User: The target is a plasmid stabilization protein from Hyphomicrobiales, possibly one domain of it, and the binder is a nanobody.
Target sequence: MRSIRVSRTFNDQLNALLAYGEERFGRAVAEEKKTLVYAIIRDHLAWFPASHIRDPELGLHFYPVTHTPFTLVYDFDEAELRIHFVLHQRADRGSLDPGDVAW
Starting binder: QVQLVESGGGSVQAGGSLRLSCAASGVTFIIRSMGWFRQAPGKQREFVAAIPVSGGKTYYADSVKGRFTITRDNAKNTMYLQMDSLKPEDTAVYYCNALIEINELYWKLYWGQGTQVTVSS

The predicted pose of the binder on its target:
Amino acid sequence: MRSIRVSRTFNDQLNALLAYGEERFGRAVAEEKKTLVYAIIRDHLAWFPASHIRDPELGLHFYPVTHTPFTLVYDFDEAELRIHFVLHQRADRGSLDPGDVAW
Amino acid sequence: QVQLVESGGGSVQAGGSLRLSCAASGVTFIIRSMGWFRQAPGKQREFVAAIPVSGGKTYYADSVKGRFTITRDNAKNTMYLQMDSLKPEDTAVYYCNALIEINELYWKLYWGQGTQVTVSS
Repeated sequence: MRSIRVSRTFNDQLNALLAYGEERFGRAVAEEKKTLVYAIIRDHLAWFPASHIRDPELGLHFYPVTHTPFTLVYDFDEAELRIHFVLHQRADRGSLDPGDVAW
Repeated sequence: QVQLVESGGGSVQAGGSLRLSCAASGVTFIIRSMGWFRQAPGKQREFVAAIPVSGGKTYYADSVKGRFTITRDNAKNTMYLQMDSLKPEDTAVYYCNALIEINELYWKLYWGQGTQVTVSS
């Protein structure tokens, strides 16, 4: 169990993705996806952040959120879970720059 | 200042029951979840149970499933752990914690100071 920090970049990205999803699928679907994203952060990653999906070049973990098209990008230590980005599942991971995160 | 205070610890014979309480005070922010951990002498602190505030799923360690029940009183900012069918292996200091939303970007984990539970055979 860890303290949780999400970046300003993650917050902006999630809001943009949810706004797009609300436009296409309605408010109820967008709220459900938002709930699933935060539930995974609080109820899974804060406890068990050592996912098998780690990119050694970026030094970041990638976690696809079930029943959403979203992937969380994060790191952690013993005290803190840090969410850097959220990506659409079709996003090109090769264009991701860890230095683009704002905290 | 946020404070978590455990109570209800004590000594009991194996097969007995205890009820722990964790009262949160000084909370000006939203509590997102609360939980219990324990630490036996010479061992690492281990997870026992957790309860999210907003009616999500409760979680239990396999070693306590079916014997322990976590509940919460939102009006009192108090969490409870009902411990039944206690075993000597449940002997530990029990700590509560709370995950508190400081702002939309930061949720801080706070710990209580612990309460001793001793189960004798």
Where on the target does this binder sit?

Advisor: Mostly on the target's first strand, with CDR3 doing most of the work. Binder Leu105 and Trp107 form backbone-to-backbone hydrogen bonds with target Val6 and Ile4, while Leu99 and Leu109 reach target Met1. Framework residues Phe37 and Phe47 and CDR2 residue Ala50 rest against target Trp47. Numbering simply counts along each chain. Structures and binding effects alike are computational predictions here; nothing has been measured.

User: Step 1 is Trp107Phe, in CDR3. Besides its backbone bonds with target Ile4, Trp107 touches Ile4, Tyr38 and Arg42. Relative to the baseline, would the mutation be expected to raise or lower binding?

Advisor: Lower it, most likely, and by a wide margin, so the baseline stays. The model finds no trustworthy placement for Phe107, so there are no new contacts to read. Phe is smaller than Trp and may fill the space less well, but that is only a guess.

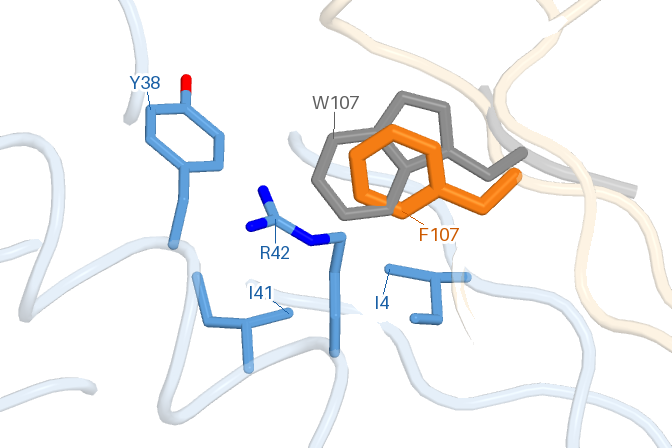
Trp107Phe, with the old side chain gray, the new one orange and target residues Ile4, Tyr38, Ile41 and Arg42 blue. In every panel, a dashed line is a polar contact in that particular model; some don't hold up in repeat predictions, and the text doesn't count them.

User: Step 2 pairs two CDR3 mutations, Asn97Val and Leu109Ala. Asn97 only grazes target Met1; Leu109 touches Met1 and Arg2, and its backbone hydrogen-bonds to Ser3. How does the pair alter the interaction?

Advisor: It is predicted to be enhanced, and the double mutant becomes the baseline. Val97 now lies against Met1 and Trp47. Ala109 keeps Arg2 and the backbone bond to Ser3 but gives up Met1. Elsewhere, Glu104 loses a hydrogen bond to Asn11, while Arg32 gains contact with Arg42. Val's greasy side chain probably suits Met1 and Trp47, but the pair can't be credited separately.

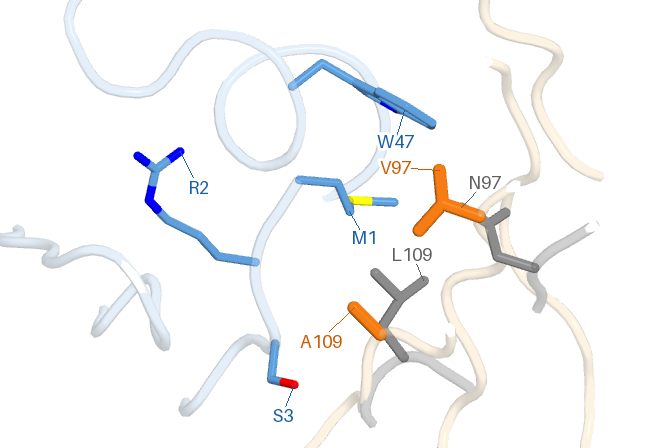
Asn97Val and Leu109Ala beside target residues Met1, Arg2, Ser3 and Trp47.

User: Step 3 combines Pro52Lys in CDR2 with Leu99Ile in CDR3. Pro52 sits at the edge of target Asp43, and Leu99 touches Met1 and Ile4. Is this bad news for binding?

Advisor: Yes, the prediction is bad news, and the baseline stays. Lys52 does form a salt bridge with Asp43, but Ile99 keeps only Met1, and Val97 loses Trp47. The new charge pair apparently doesn't make up for the lost contacts, though the two mutations aren't separated.

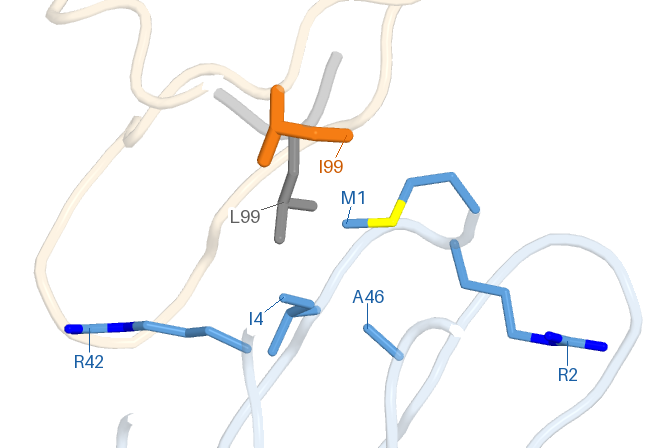
Leu99Ile beside target residues Met1, Arg2, Ile4, Arg42 and Ala46.

User: Step 4 returns to position 107 with Trp107Met. Trp107 still has its backbone bonds with target Ile4 and touches Ile4, Tyr38 and Arg42. Keep or toss, binding-wise?

Advisor: Keep; predicted binding improves, and Met107 joins the baseline. The backbone bonds remain, as do the contacts with Ile4 and Arg42. Tyr38 is lost, while Leu99 gains Arg42. A flexible, unbranched side chain may fit here more easily than a rigid ring.

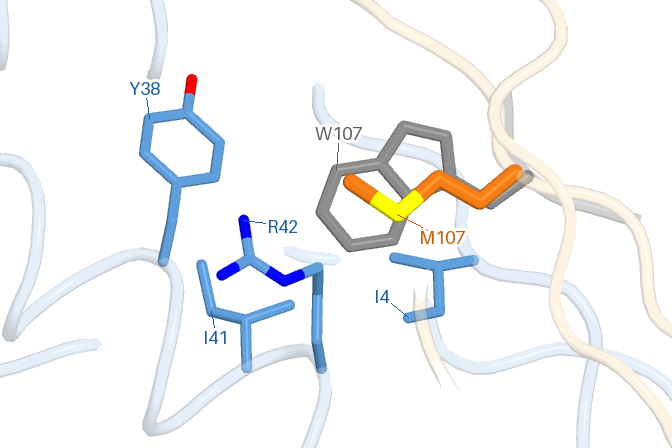
Trp107Met beside target residues Ile4, Tyr38, Ile41 and Arg42.

User: Step 5 is Ala50Val in CDR2 with Leu105Arg in CDR3. Ala50 touches target Trp47; Leu105 touches Val6 and Asn11 and shares backbone bonds with Val6. Does this variant bind more tightly than the baseline?

Advisor: No; predicted binding is weaker, and the baseline stays. Val50 still meets Trp47. Arg105 keeps the backbone pairing, adds a side-chain hydrogen bond to Val6's backbone, and also touches Arg8. Placing positive Arg105 against positive Arg8 is a plausible cost, but Ala50Val could contribute too.

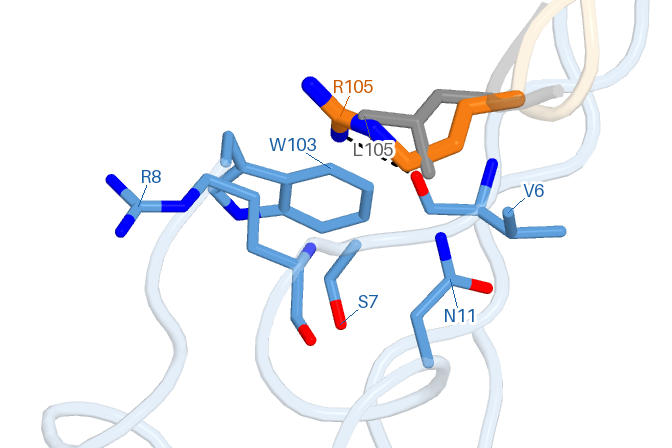
Leu105Arg beside target residues Val6, Ser7, Arg8, Asn11 and Trp103.

User: Step 6 changes CDR1 twice, Ser33Arg and Gly35Glu. Ser33 hydrogen-bonds to target Trp47, which Gly35 just reaches. Does this represent an improvement?

Advisor: No, a predicted regression, so the baseline stays. Arg33 gains a salt bridge with Asp43 and touches Met1 and Trp47; Glu35 hydrogen-bonds to Trp47 and touches Met1. Yet Phe37 and Val97 both lose Trp47. The larger, charged side chains may disturb that greasy cluster, though neither mutation is isolated.

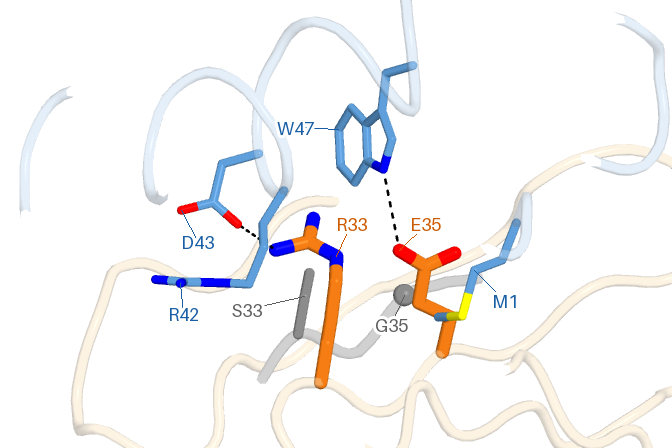
Ser33Arg and Gly35Glu beside target residues Met1, Arg42, Asp43 and Trp47.

User: Step 7 is Arg32Tyr, in CDR1. Arg32 lies against target Arg42, so two positive charges are close together. Would the mutation be expected to raise or lower binding?

Advisor: Raise it, most likely, and Tyr32 enters the baseline. It still touches Arg42 and now hydrogen-bonds to it. Tyr59 also gains a hydrogen bond to His44, and Ser33 now touches Trp47. Relief of the charge repulsion is the likely reason.

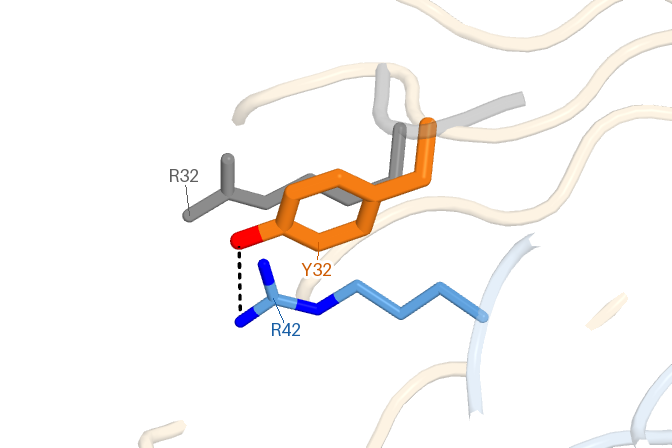
Arg32Tyr beside target residue Arg42.

User: Step 8 is Ala109Gln, in CDR3. Ala109 touches target Arg2, and its backbone hydrogen-bonds to Ser3. How does this alter the interaction?

Advisor: It is predicted to be greatly diminished, and the baseline stays. Gln109 keeps both of those contacts and even adds Met1, so the contact list doesn't explain the loss. The longer polar side chain may simply be too big for this spot.

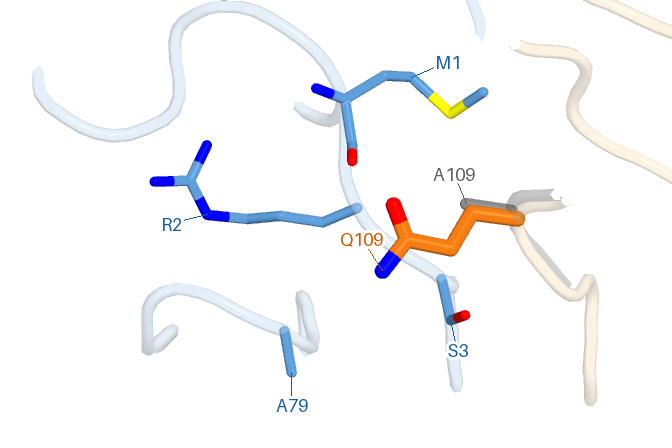
Ala109Gln beside target residues Met1, Arg2, Ser3 and Ala79.

User: Step 9 is Val97Asn, which restores the original CDR3 residue. Val97 rests on target Met1 and Trp47. Is that bad news for binding?

Advisor: No, neither good nor bad by the prediction; the baseline stays. Asn97 loses Trp47 but hydrogen-bonds to Met1's backbone, which may balance the account. It also hints that Val97 wasn't the main source of step 2's gain, though the baseline has changed since then.

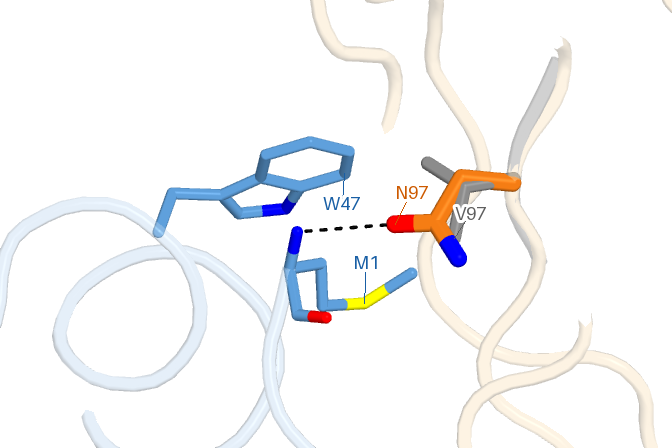
Val97Asn beside target residues Met1 and Trp47.

User: Step 10 is Ala109Glu. Ala109 still has target Arg2 beside it and its backbone bond to Ser3. Keep or toss?

Advisor: Toss; predicted binding worsens, and the baseline stays. Glu109 keeps those contacts and adds Met1, much as Gln109 does. Even a negative charge next to positive Arg2 doesn't rescue it, which again points to size as the likely problem.

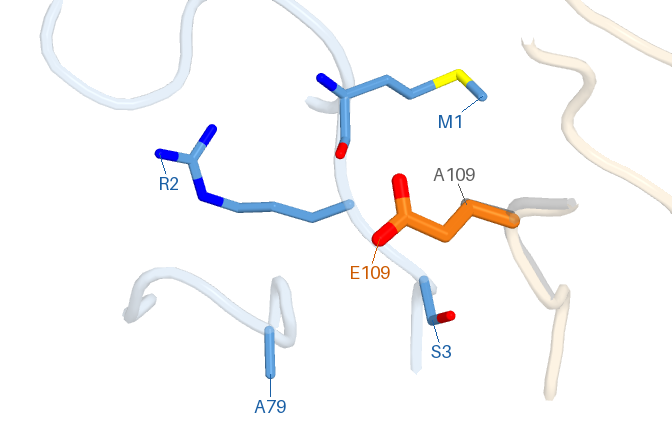
Ala109Glu beside target residues Met1, Arg2, Ser3 and Ala79.

User: Step 11 is Leu105Met, in CDR3. Leu105 touches target Val6 and Asn11 and pairs with Val6 through the backbone. Does this variant bind more tightly?

Advisor: No, predicted binding is essentially unchanged, and the baseline stays. Met105 keeps the backbone pairing and Val6, trading Asn11 for Ser7 and Arg8. One uncharged, greasy side chain probably does the job of the other.

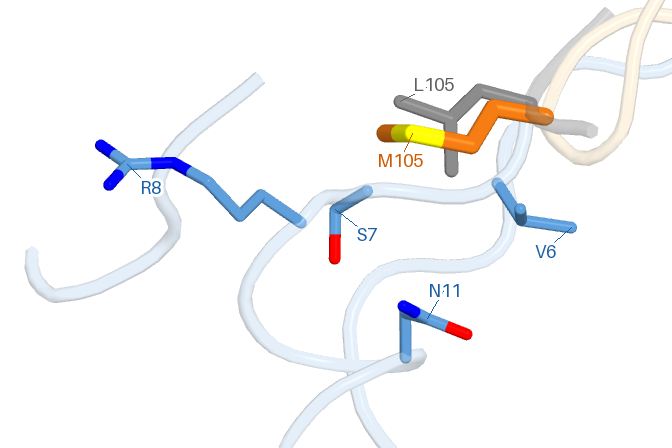
Leu105Met beside target residues Val6, Ser7, Arg8 and Asn11.

User: Step 12 is Glu104Gln, in CDR3. Glu104 is at the fringe of target Val6 and Asn11. Is it an improvement?

Advisor: No; predicted binding is neither better nor worse, and the baseline stays. Gln104 has only a marginal contact with Val6. With so little contact before or after, removing the charge probably matters little.

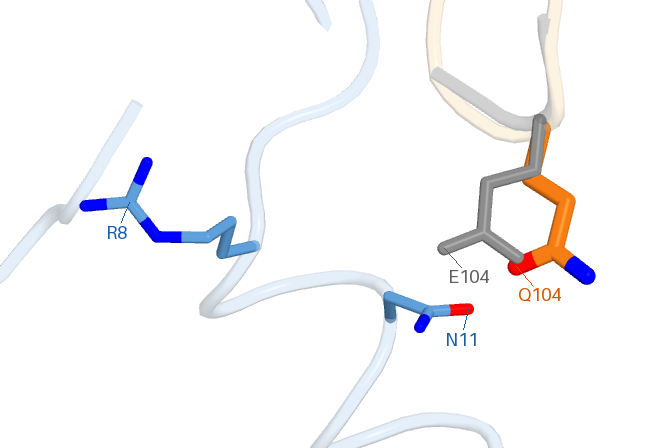
Glu104Gln beside target residues Arg8 and Asn11.

User: Step 13 joins Tyr32Glu in CDR1 to Met107Leu in CDR3. Tyr32 touches and hydrogen-bonds to target Arg42; Met107 touches Ile4 and Arg42 and has backbone bonds with Ile4. Raise or lower?

Advisor: Lower it, most likely; the baseline stays. Glu32 forms a salt bridge with Arg42, and Leu107 keeps all of Met107's listed contacts. Elsewhere, though, Tyr59 loses its bond to His44, Leu99 loses Arg42 and Tyr106 loses Ile4. Those losses may outweigh the added charge pairing, and the mutations aren't separated.

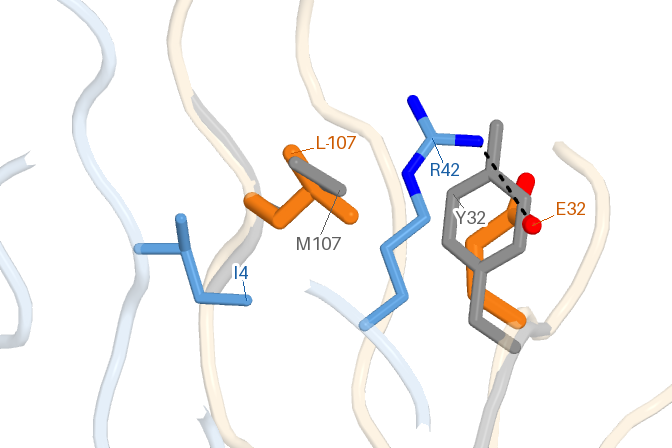
Tyr32Glu and Met107Leu beside target residues Ile4 and Arg42.

User: Step 14 pairs Ser33Ala in CDR1 with Tyr106Ser in CDR3. Ser33 now hydrogen-bonds to target Asp43, Trp47 and Arg42's backbone; Tyr106 touches Ser3, Ile4 and Arg5. How does the pair alter the interaction?

Advisor: It is predicted to be greatly diminished, and the baseline stays. The model settles on no reliable arrangement, so new contacts can't be read. Both mutations remove side-chain bulk or bonding ability, but this step can't apportion the damage.

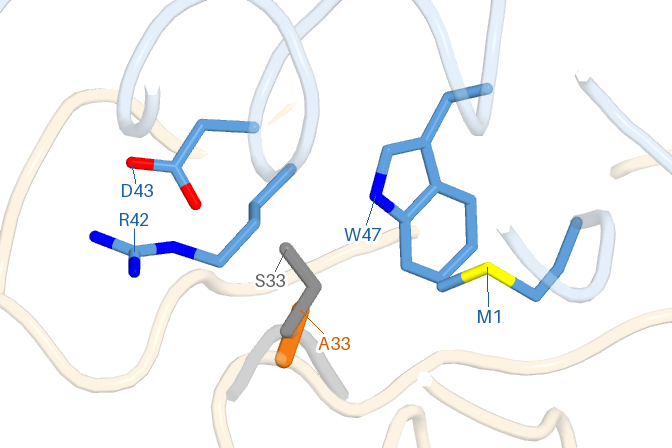
Ser33Ala, from the pair with Tyr106Ser, beside target residues Met1, Arg42, Asp43 and Trp47.

User: Step 15 tries Ser33Ala alone, against the same hydrogen bonds to target Arg42, Asp43 and Trp47. Is it bad news by itself?

Advisor: Yes, predicted bad news, though less severe than the pair; the baseline stays. Ala33 merely skims Trp47, and Tyr59 loses its bond to His44. Ala has no hydroxyl to make Ser33's hydrogen bonds, the likely reason for the drop.

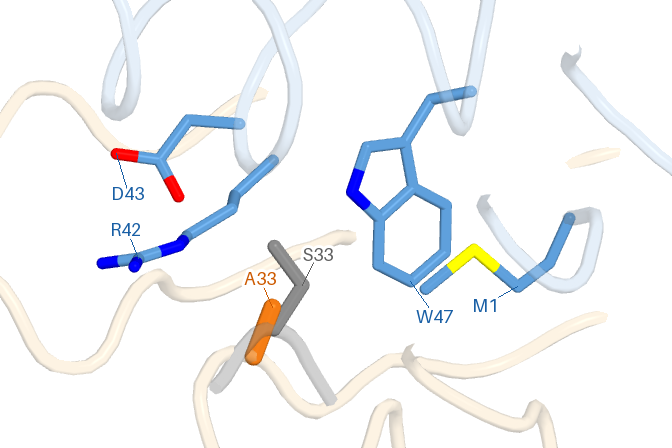
Ser33Ala on its own beside target residues Met1, Arg42, Asp43 and Trp47.

User: Step 16 is Leu99Phe, in CDR3. Leu99 touches target Met1, Ile4 and Arg42. Keep or toss?

Advisor: Toss; predicted binding is far worse, and the baseline stays. No dependable placement emerges for Phe99. A bulky ring may not fit where Leu does, but there are no contacts to confirm it.

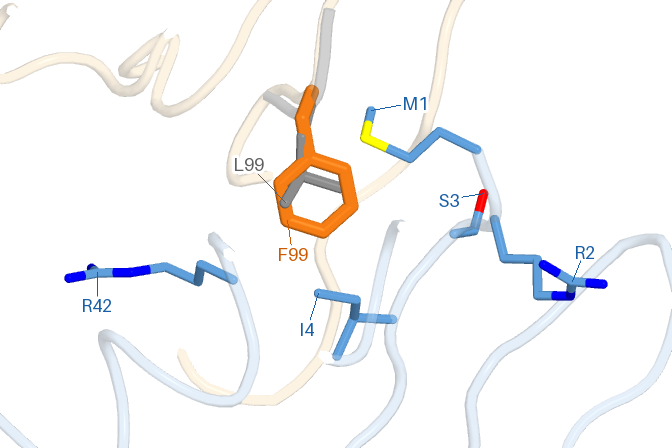
Leu99Phe beside target residues Met1, Arg2, Ser3, Ile4 and Arg42.

User: Step 17 is Leu99Met, at that same meeting point of target Met1, Ile4 and Arg42. Does it bind more tightly than the baseline?

Advisor: No; predicted binding is weaker, and the baseline stays. Met99 touches the same three residues, but Tyr32 loses its hydrogen bond to Arg42. That loss may contribute; Met99's own contacts don't explain the result.

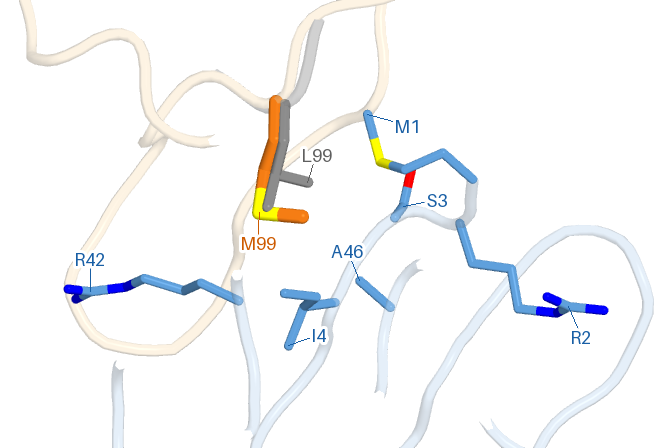
Leu99Met beside target residues Met1, Arg2, Ser3, Ile4, Arg42 and Ala46.

User: Step 18 is Lys108His, in CDR3. Lys108 has only a slight contact with target Ser3. Is it an improvement?

Advisor: No; predicted binding is neither better nor worse, and the baseline stays. His108 gains a hydrogen bond to Ser3, but it apparently adds little overall.

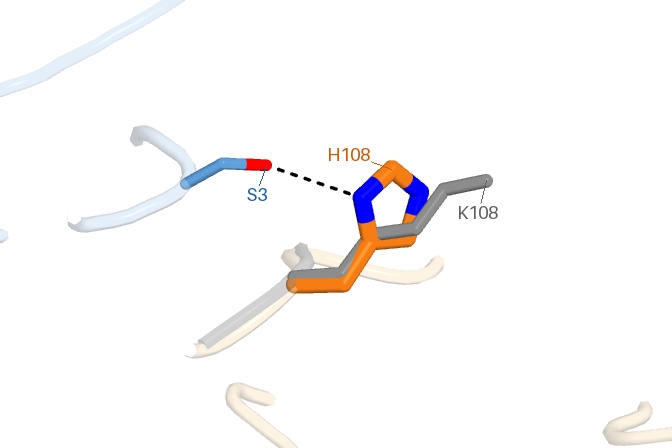
Lys108His beside target residue Ser3.

User: Which design ends up best?

Advisor: The baseline from step 7, carrying Arg32Tyr, Asn97Val, Trp107Met and Leu109Ala. Its predicted binding is far better than the start's.
Final binder: QVQLVESGGGSVQAGGSLRLSCAASGVTFIIYSMGWFRQAPGKQREFVAAIPVSGGKTYYADSVKGRFTITRDNAKNTMYLQMDSLKPEDTAVYYCVALIEINELYMKAYWGQGTQVTVSS

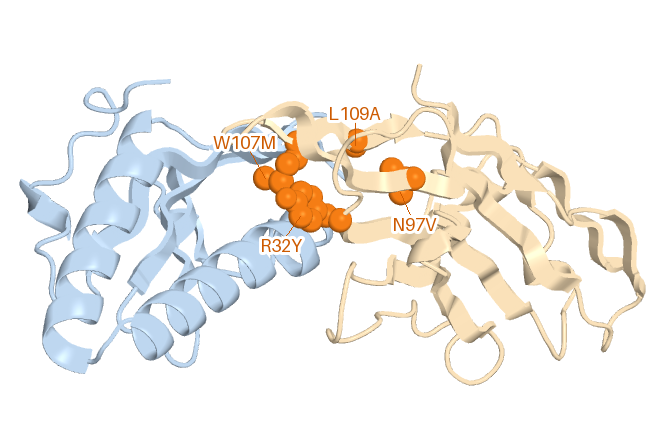
The whole final complex, target pale blue and binder pale orange, with the side chains that differ from the start as orange spheres.

User: So what does this target want from a binder?

Advisor: The predictions favor a CDR3 that pairs with the target's first strand through the backbones of residues 105 and 107. Position 105 wants an uncharged, greasy side chain: Leu and Met do equally well, while Arg fares worse in a pair. At 107, Met is favored over Trp, and Phe in Trp's place is strongly disfavored; Leu was tried only alongside Tyr32Glu.

Position 99 wants Leu specifically, against Met1, Ile4 and Arg42. Met and Phe are both predicted to be worse, and Ile is worse in a pair. Position 109 wants to stay small beside Arg2: Gln and Glu both hurt, and Leu gave way to Ala in a paired gain.

In CDR1, Ser33 earns its place through hydrogen bonds near Arg42, Asp43 and Trp47. Tyr32 suits Arg42 better than a like-charged Arg does. Phe37, Phe47 and Ala50 cover Trp47, and nothing here gives a reason to disturb them. Positions 97, 104 and 108 tolerate the swaps tried on the later baseline.

Avoid bulk at 109, positive charge facing Arg42, and trading well-placed contacts for a new salt bridge: the variants that gained one at 52, 33 or 32 were all predicted to be worse, though each also carried a second mutation.